# A minibinder for a DUF835 protein, substitution by substitution

The binder covers a patch of loops and neighbouring helices on a DUF835 domain-containing protein from Methanomicrobiales. Here aromatic and aliphatic side chains lie among charged residues, hydroxyl groups and accessible backbone.

Target: MEFDLHPAVTLRTGTFSAVIAPDDVVLAGLNDNPVLQRFLFLFISGNYSRLLAGINRRSVNIEVRRAFTAFQLLTILRESYHTIIFVEHDPSLYDDARDVVDAVGSALHDAGQSSLVVLYSPQPDQAFDEIARFAHRVFHIAPQTPLPSATRNPRRGTVRRRRSLPAGQTTLEGI

Starting binder: MSEMDKLIEELAEILIKTAIEENLTVQEASQLFLILSKNFSGEDKKKLKKKVQPFIIKWDEQQ

Modelled complex:
């Protein structure tokens, strides 16, 4: 099973993907996709959420959970039975729990073996980048004003002559 | 095999059979999963999910 969160971002079951994108783009993608009404869908937010108030939650198949600590996030991920798991990244979970970052990345990767797993942030930070090392894919949709950002694991090489980043997913090619 | 594991097998078969015979949508099959697993622990829900999810994904592709 797959769906397009954005025309440049196709997500699939059996994959953990990290997504960096403007919140309005992602919210539109979440609300416009009928696949999210058909399958068991888990949305996880932290202490703060940019998306939660705007998510259409009409279907009983959509569950919303809050994780107020990194350990609560681990518990939720390890217990999850959902087909689609969408995590809104909250870096404040790791302020006093930086030693848990690899466990969260591993749990997302493990859930991604059978589920469609997404870690979303509007912008990268150190915790996000560390967790994203466990992702199968990383997508970055820039806002109209370019943001400095690292593209993801795995990298095949870097050549600075070609950039595809004014408004879409960036893939670095080893040219 | 535990009594719970046997029940999970039986419920997986019931879900799959009902979805086929009643021509359920994927949304309806997902709701049936929630009904059948209502009183299960998270671990037991995961076991049932593992047995039915391949069917549900394939069923969606055929719809």

The 63-residue binder meets this surface with helices 2 and 3. All structures and binding effects here are computed predictions, with no laboratory measurement behind them. Each trial modifies the reference, meaning the best design so far, and is compared with it.

## Ser30Asp

Q: Does Ser30Asp reduce the binder's affinity for the target?

A: No, predicted affinity stays about level, and the reference stands. On helix 2, serine hydrogen-bonds to the backbone of target Arg38 and touches target Leu40. Aspartate keeps only the Leu40 contact, while other contacts come and go, perhaps balancing out.

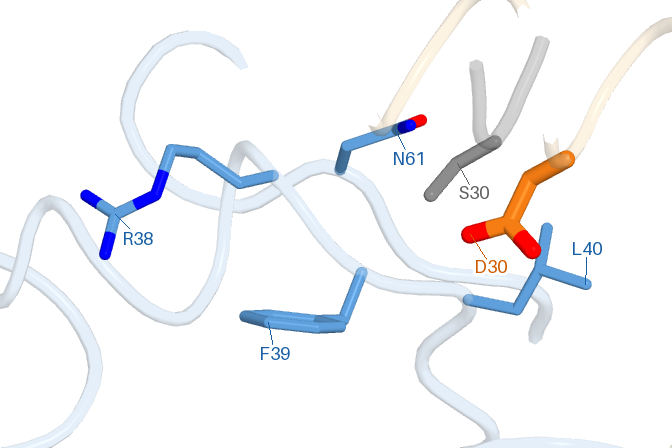
Ser30Asp near target Arg38 and Leu40, with the old side chain gray, the new one orange and target residues blue. The close-ups each come from a single predicted structure, whose polar contacts are dashed; the text counts only contacts that most of the models share.

## Val26Phe and Ser30Tyr

Q: Could Val26Phe with Ser30Tyr give the binder a tighter hold?

A: No, the predicted hold is far looser. Val26, also on helix 2, rests against target Arg38 and Phe39. Two added rings may crowd this stretch, but the variant cannot be placed reliably.

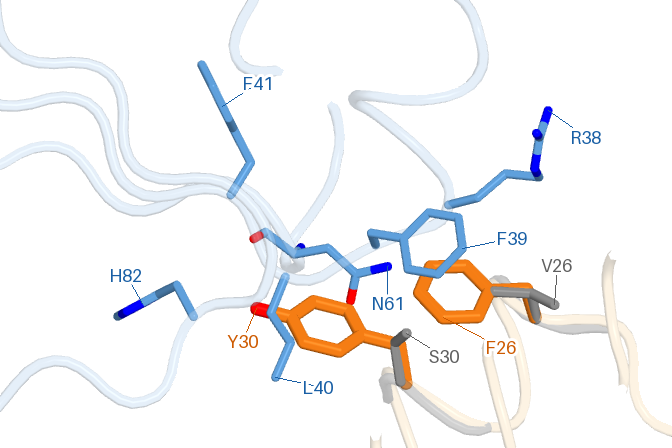
Val26Phe and Ser30Tyr, overlaid on the reference pose, near target Arg38, Phe39 and Leu40.

## Gln53Ser

Q: How does Gln53Ser alter the way the binder recognises the target?

A: Predicted recognition worsens. From helix 3, glutamine hydrogen-bonds to target Thr83 and the backbone of target Ser114. Serine is probably too short to bridge them, though its placement is uncertain.

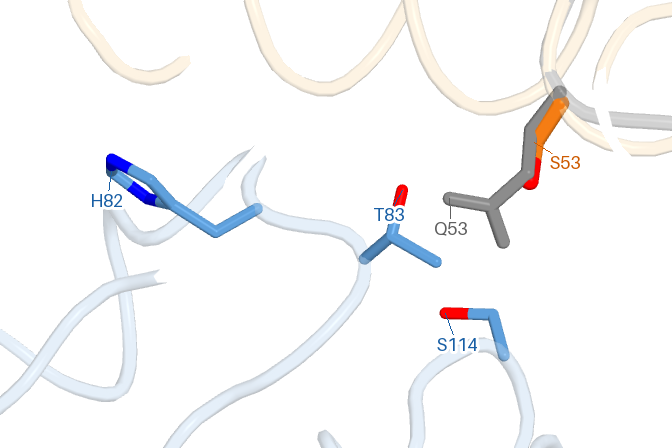
Gln53Ser beside target His82, Thr83 and Ser114.

## Ile57Ala

Q: With Ile57Ala, would the complex be more or less stable?

A: Far less stable, as modelled. Ile57 on helix 3 lies against target Met1 and Thr13. Alanine plausibly gives up that packing, although no dependable structure shows this.

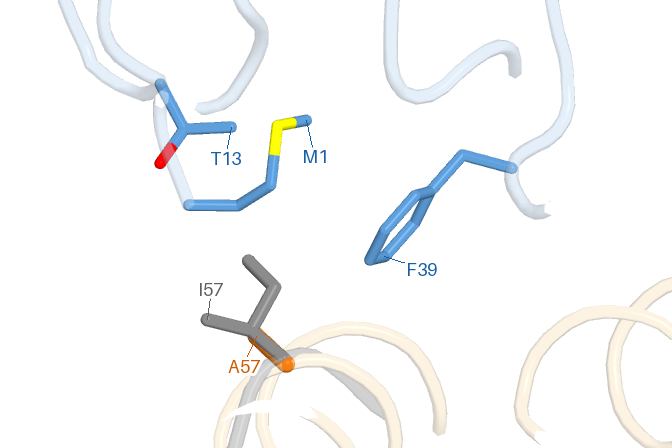
Ile57Ala, overlaid on the reference pose, near target Met1, Thr13 and Phe39.

## Asp60Tyr

Q: After Asp60Tyr, how well does this binder bind?

A: Much less well, the prediction suggests. Asp60, late in helix 3, forms a salt bridge with target Arg38 and touches target Phe39. Tyrosine's position is unresolved, but it lacks the charge for that bridge.

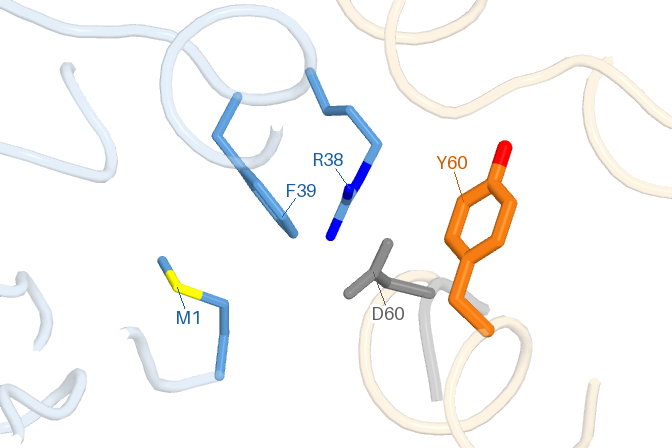
Asp60Tyr, overlaid on the reference pose, near target Arg38 and Phe39.

## Lys49Glu and Asp60Ser

Q: Do Lys49Glu and Asp60Ser reduce affinity?

A: Yes, computed affinity falls sharply. Lys49 on helix 3 touches target Tyr81 and hydrogen-bonds to the target's Ser115 and His82 backbone. The pair reverses this residue's charge and removes the charge facing target Arg38. No clear binding arrangement emerges, and either substitution could be responsible.

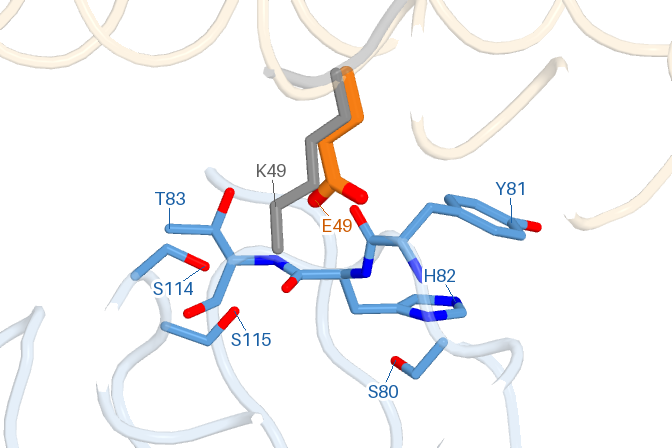
Lys49Glu, overlaid on the reference pose, near target Tyr81, His82 and Ser115.

## Ser30Tyr

Q: Could Ser30Tyr alone tighten the hold?

A: No, the modelled hold is far looser, even with binder Val26 intact. The geometry is uncertain, but a bulky ring probably cannot fit where serine meets the backbone of target Arg38.

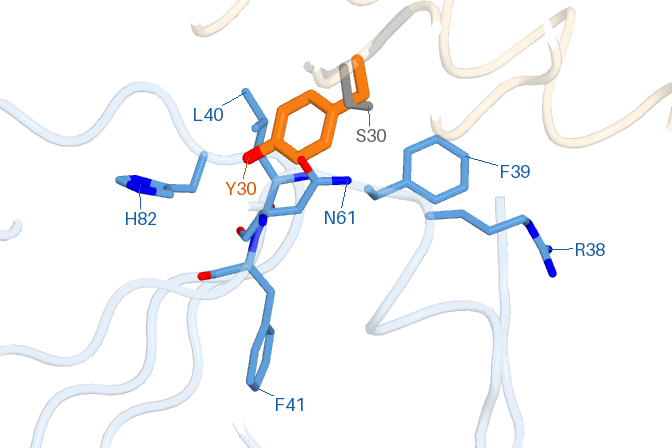
Ser30Tyr, overlaid on the reference pose, near target Arg38, Phe39 and Leu40.

## Gln27Leu

Q: How does Gln27Leu affect recognition?

A: Recognition is predicted to worsen. On helix 2, glutamine sits against target Gln37. Leucine loses that contact and only grazes the target's Arg38, Val60 and Asn61, apparently finding little to bury itself against.

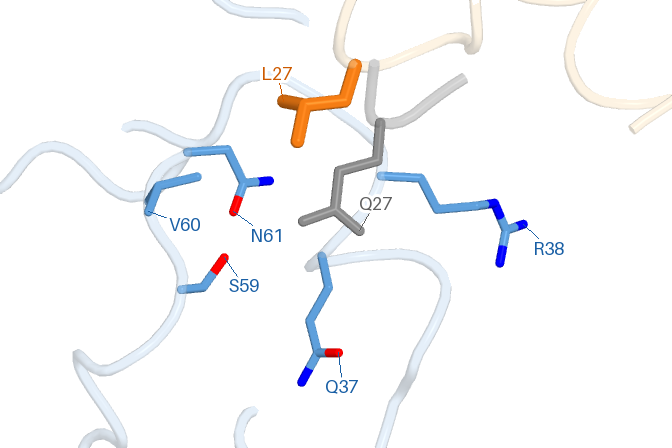
Gln27Leu among target Gln37, Arg38, Val60 and Asn61.

## Gln31Leu and Lys45Phe

Q: Would Gln31Leu with Lys45Phe make the complex more or less stable?

A: Much less stable, by prediction. Gln31 on helix 2 contacts target Val60, and Lys45 on helix 3 contacts target Tyr81. Hydrophobic replacements might seem to suit both partners, and without a trustworthy structure the loss remains unexplained.

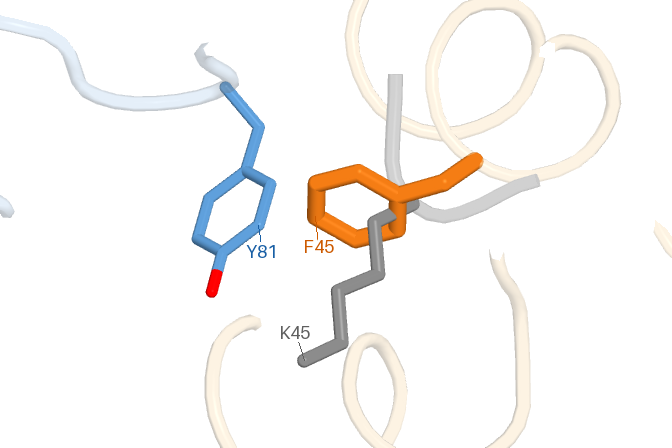
Lys45Phe beside target Tyr81.

## Gln53Phe

Q: How well does the binder bind after Gln53Phe?

A: Far weaker binding is expected. Where the ring settles is unclear, but it cannot supply glutamine's hydrogen bonds to target Thr83 and Ser114.

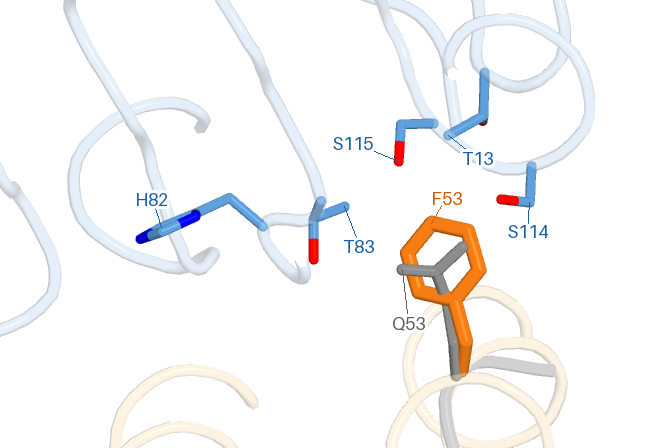
Gln53Phe near target Thr83, Ser114 and Ser115.

## Ser30Asn

Q: Does Ser30Asn reduce affinity?

A: No, it raises predicted affinity, and this design becomes the reference. Asparagine keeps both the hydrogen bond to the target's Arg38 backbone and the contact with target Leu40. Its amide may fit that backbone better, but the contacts alone do not explain the gain, especially as binder Lys49 loses both its hydrogen bonds.

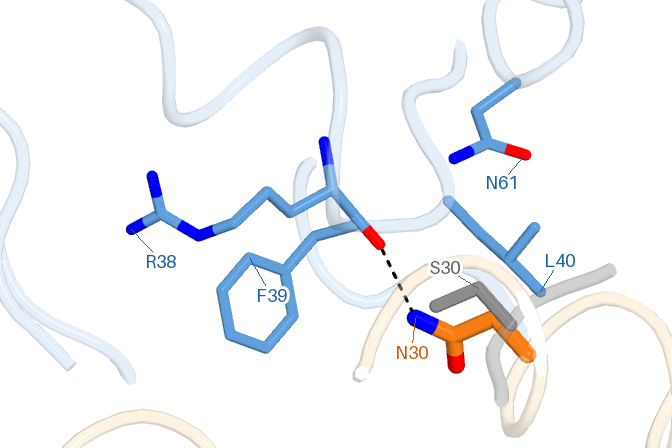
Ser30Asn beside target Arg38, Phe39 and Leu40.

## Lys46Thr

Q: Could Lys46Thr give a tighter hold?

A: No, the computed hold is looser. Lysine on helix 3 hydrogen-bonds to the target backbone at Arg78, whereas the shorter threonine does so at Ser80. Binder Gln53 also loses its bond to target Ser114, so the cost may extend along the helix.

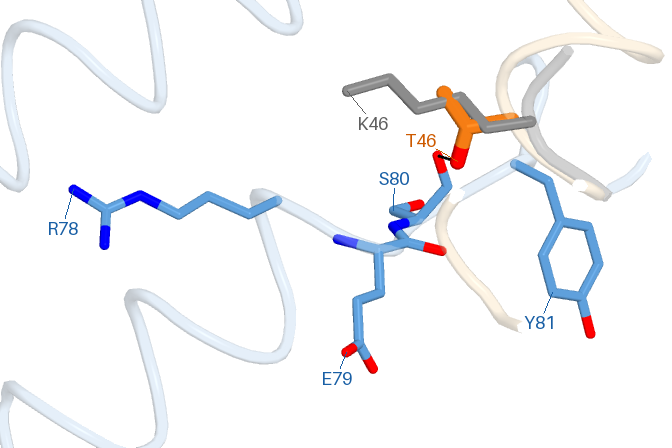
Lys46Thr near target Arg78, Ser80 and Tyr81.

## Ile57Thr

Q: What does Ile57Thr do to recognition?

A: Modelled recognition worsens. Threonine loses target Thr13 and only brushes target Met1, while binder Gln53 loses its bond to target Ser114. As with alanine, too little nonpolar bulk is a likely cause.

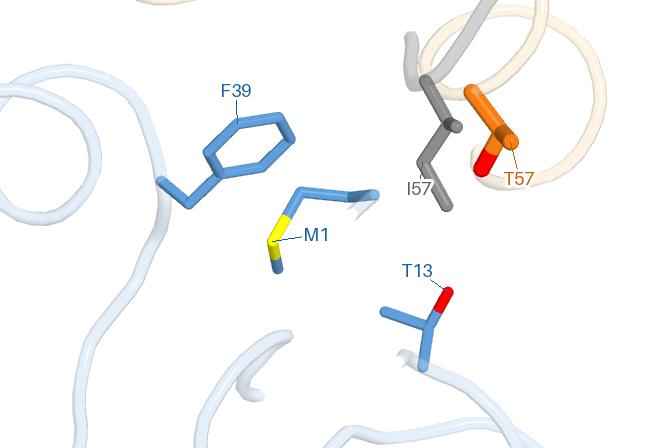
Ile57Thr near target Met1, Thr13 and Phe39.

## Gln53Ile

Q: If Gln53Ile went into the binder, would the complex be more or less stable?

A: Far less stable, according to the prediction, with no reliable placement. Isoleucine's side chain cannot hydrogen-bond to target Thr83 or Ser114. Together with serine and phenylalanine, it suggests this position needs both reach and polarity.

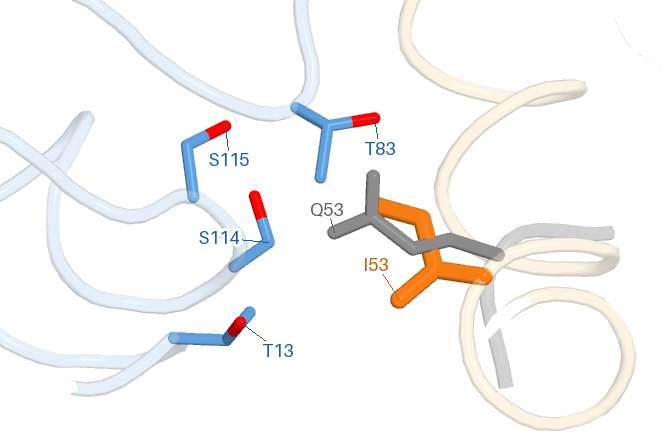
Gln53Ile near target Thr83, Ser114 and Ser115.

## Lys49Met

Q: After Lys49Met, how well does the binder bind?

A: Better than before, as computed, and Met49 joins Asn30 in the reference. By this stage lysine only lies against target Tyr81. Methionine preserves that contact without a charge to bury, which may suit the ring. Binder Lys46 also gains packing against target Ser80 and Tyr81.

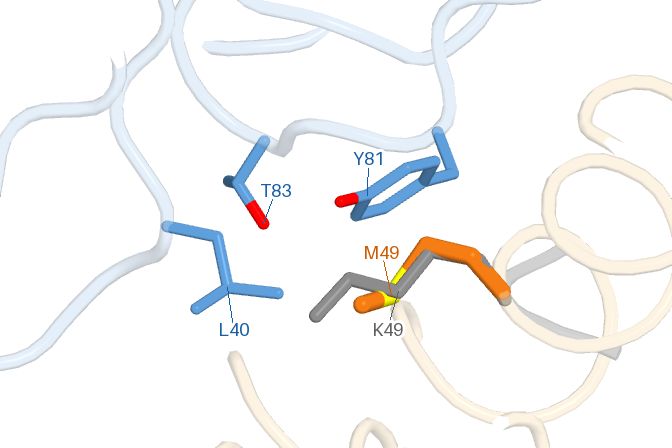
Lys49Met among target Leu40, Tyr81 and Thr83.

## Asn30Leu

Q: Does Asn30Leu lower affinity?

A: Yes, predicted affinity drops steeply. Leucine touches target Phe39 and Leu40 but loses the hydrogen bond to the target's Arg38 backbone. Aspartate also lacks that bond yet matches serine, so leucine's nonpolar character or shape probably matters too.

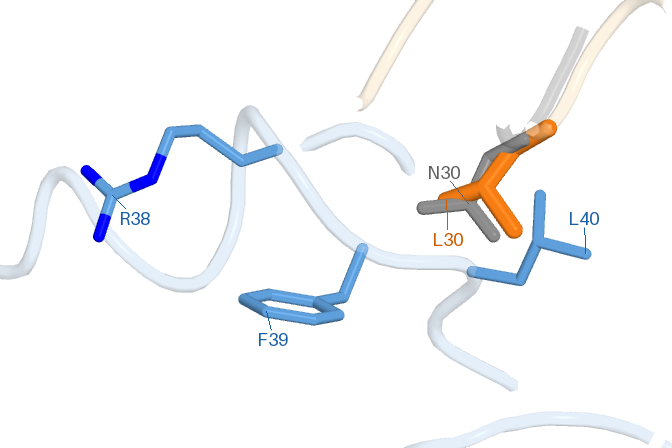
Asn30Leu beside target Arg38, Phe39 and Leu40.

## Val26Ala and Gln31Lys

Q: Could Val26Ala with Gln31Lys tighten the hold?

A: Yes, the predicted hold is tighter, and both enter the reference. Alanine only skims target Arg38 and Phe39, where valine packs. Gln31 by now just grazes target Asn61, and lysine finds no lasting partner. Meanwhile binder Gln27 gains contact with target Arg38, and binder Ile57 with target Phe39. The helices may settle more snugly, but neither substitution can be credited alone.

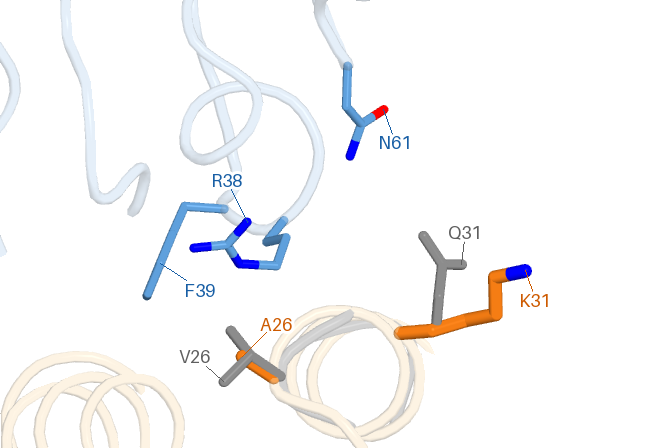
Val26Ala and Gln31Lys near target Arg38, Phe39 and Asn61.

## Ile56Asn

Q: How does Ile56Asn change recognition?

A: Predicted recognition becomes much worse. Ile56 on helix 3 leans on target Phe39. A polar amide is probably a poor partner for that ring, though the variant's geometry is uncertain.

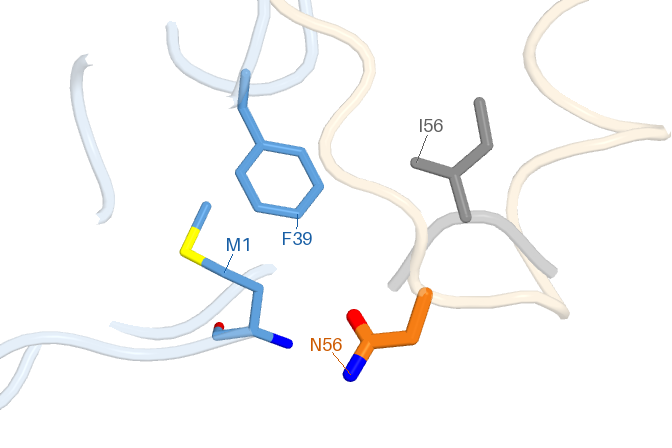
Ile56Asn, overlaid on the reference pose, near target Met1 and Phe39.

## Asp60Trp

Q: Would Asp60Trp leave the complex more or less stable?

A: Far less stable, as modelled. Tryptophan touches target Val35, Arg38 and Phe39 but forfeits the salt bridge to Arg38. Extra packing apparently cannot replace the charge pair, consistent with the tyrosine result.

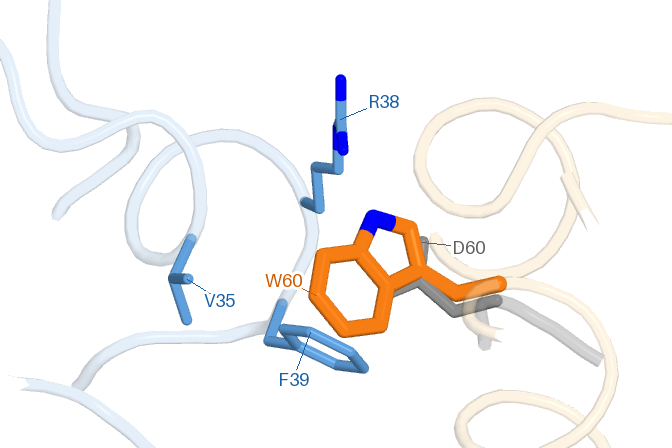
Asp60Trp beside target Val35, Arg38 and Phe39.

## The resulting design

The best design carries Val26Ala, Ser30Asn, Gln31Lys and Lys49Met. It is predicted to bind far better than the start, with a confidently modelled interface.

Final binder: MSEMDKLIEELAEILIKTAIEENLTAQEANKLFLILSKNFSGEDKKKLMKKVQPFIIKWDEQQ

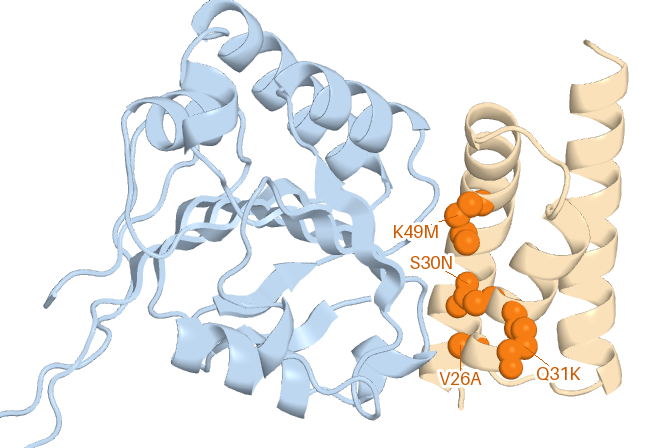
The final complex, with the target pale blue, the binder pale orange and the substituted side chains as orange spheres.

## What this target wants

On binder helix 2, the predictions favor a compact polar residue at position 30, preferably asparagine, facing the backbone of target Arg38. They prefer glutamine to leucine at 27, and favor Ala26 and Lys31 as a pair. Binder Phe33 and Leu34 cover target Leu40 and Tyr81, though neither is varied.

On helix 3, they favor nonpolar packing from Met49 against target Tyr81, from Ile56 against target Phe39, and from Ile57 against target Met1, Thr13 and Phe39. The preferred polar anchors are Lys46 for the target's Arg78 backbone, Gln53 for target Thr83 and Ser114, and negatively charged Asp60 for target Arg38.

The predictions argue against tyrosine or leucine at binder position 30, threonine at 46, short or nonpolar residues at 53, asparagine at 56, smaller residues at 57, aromatics at 60, and the pairing of Leu31 with Phe45.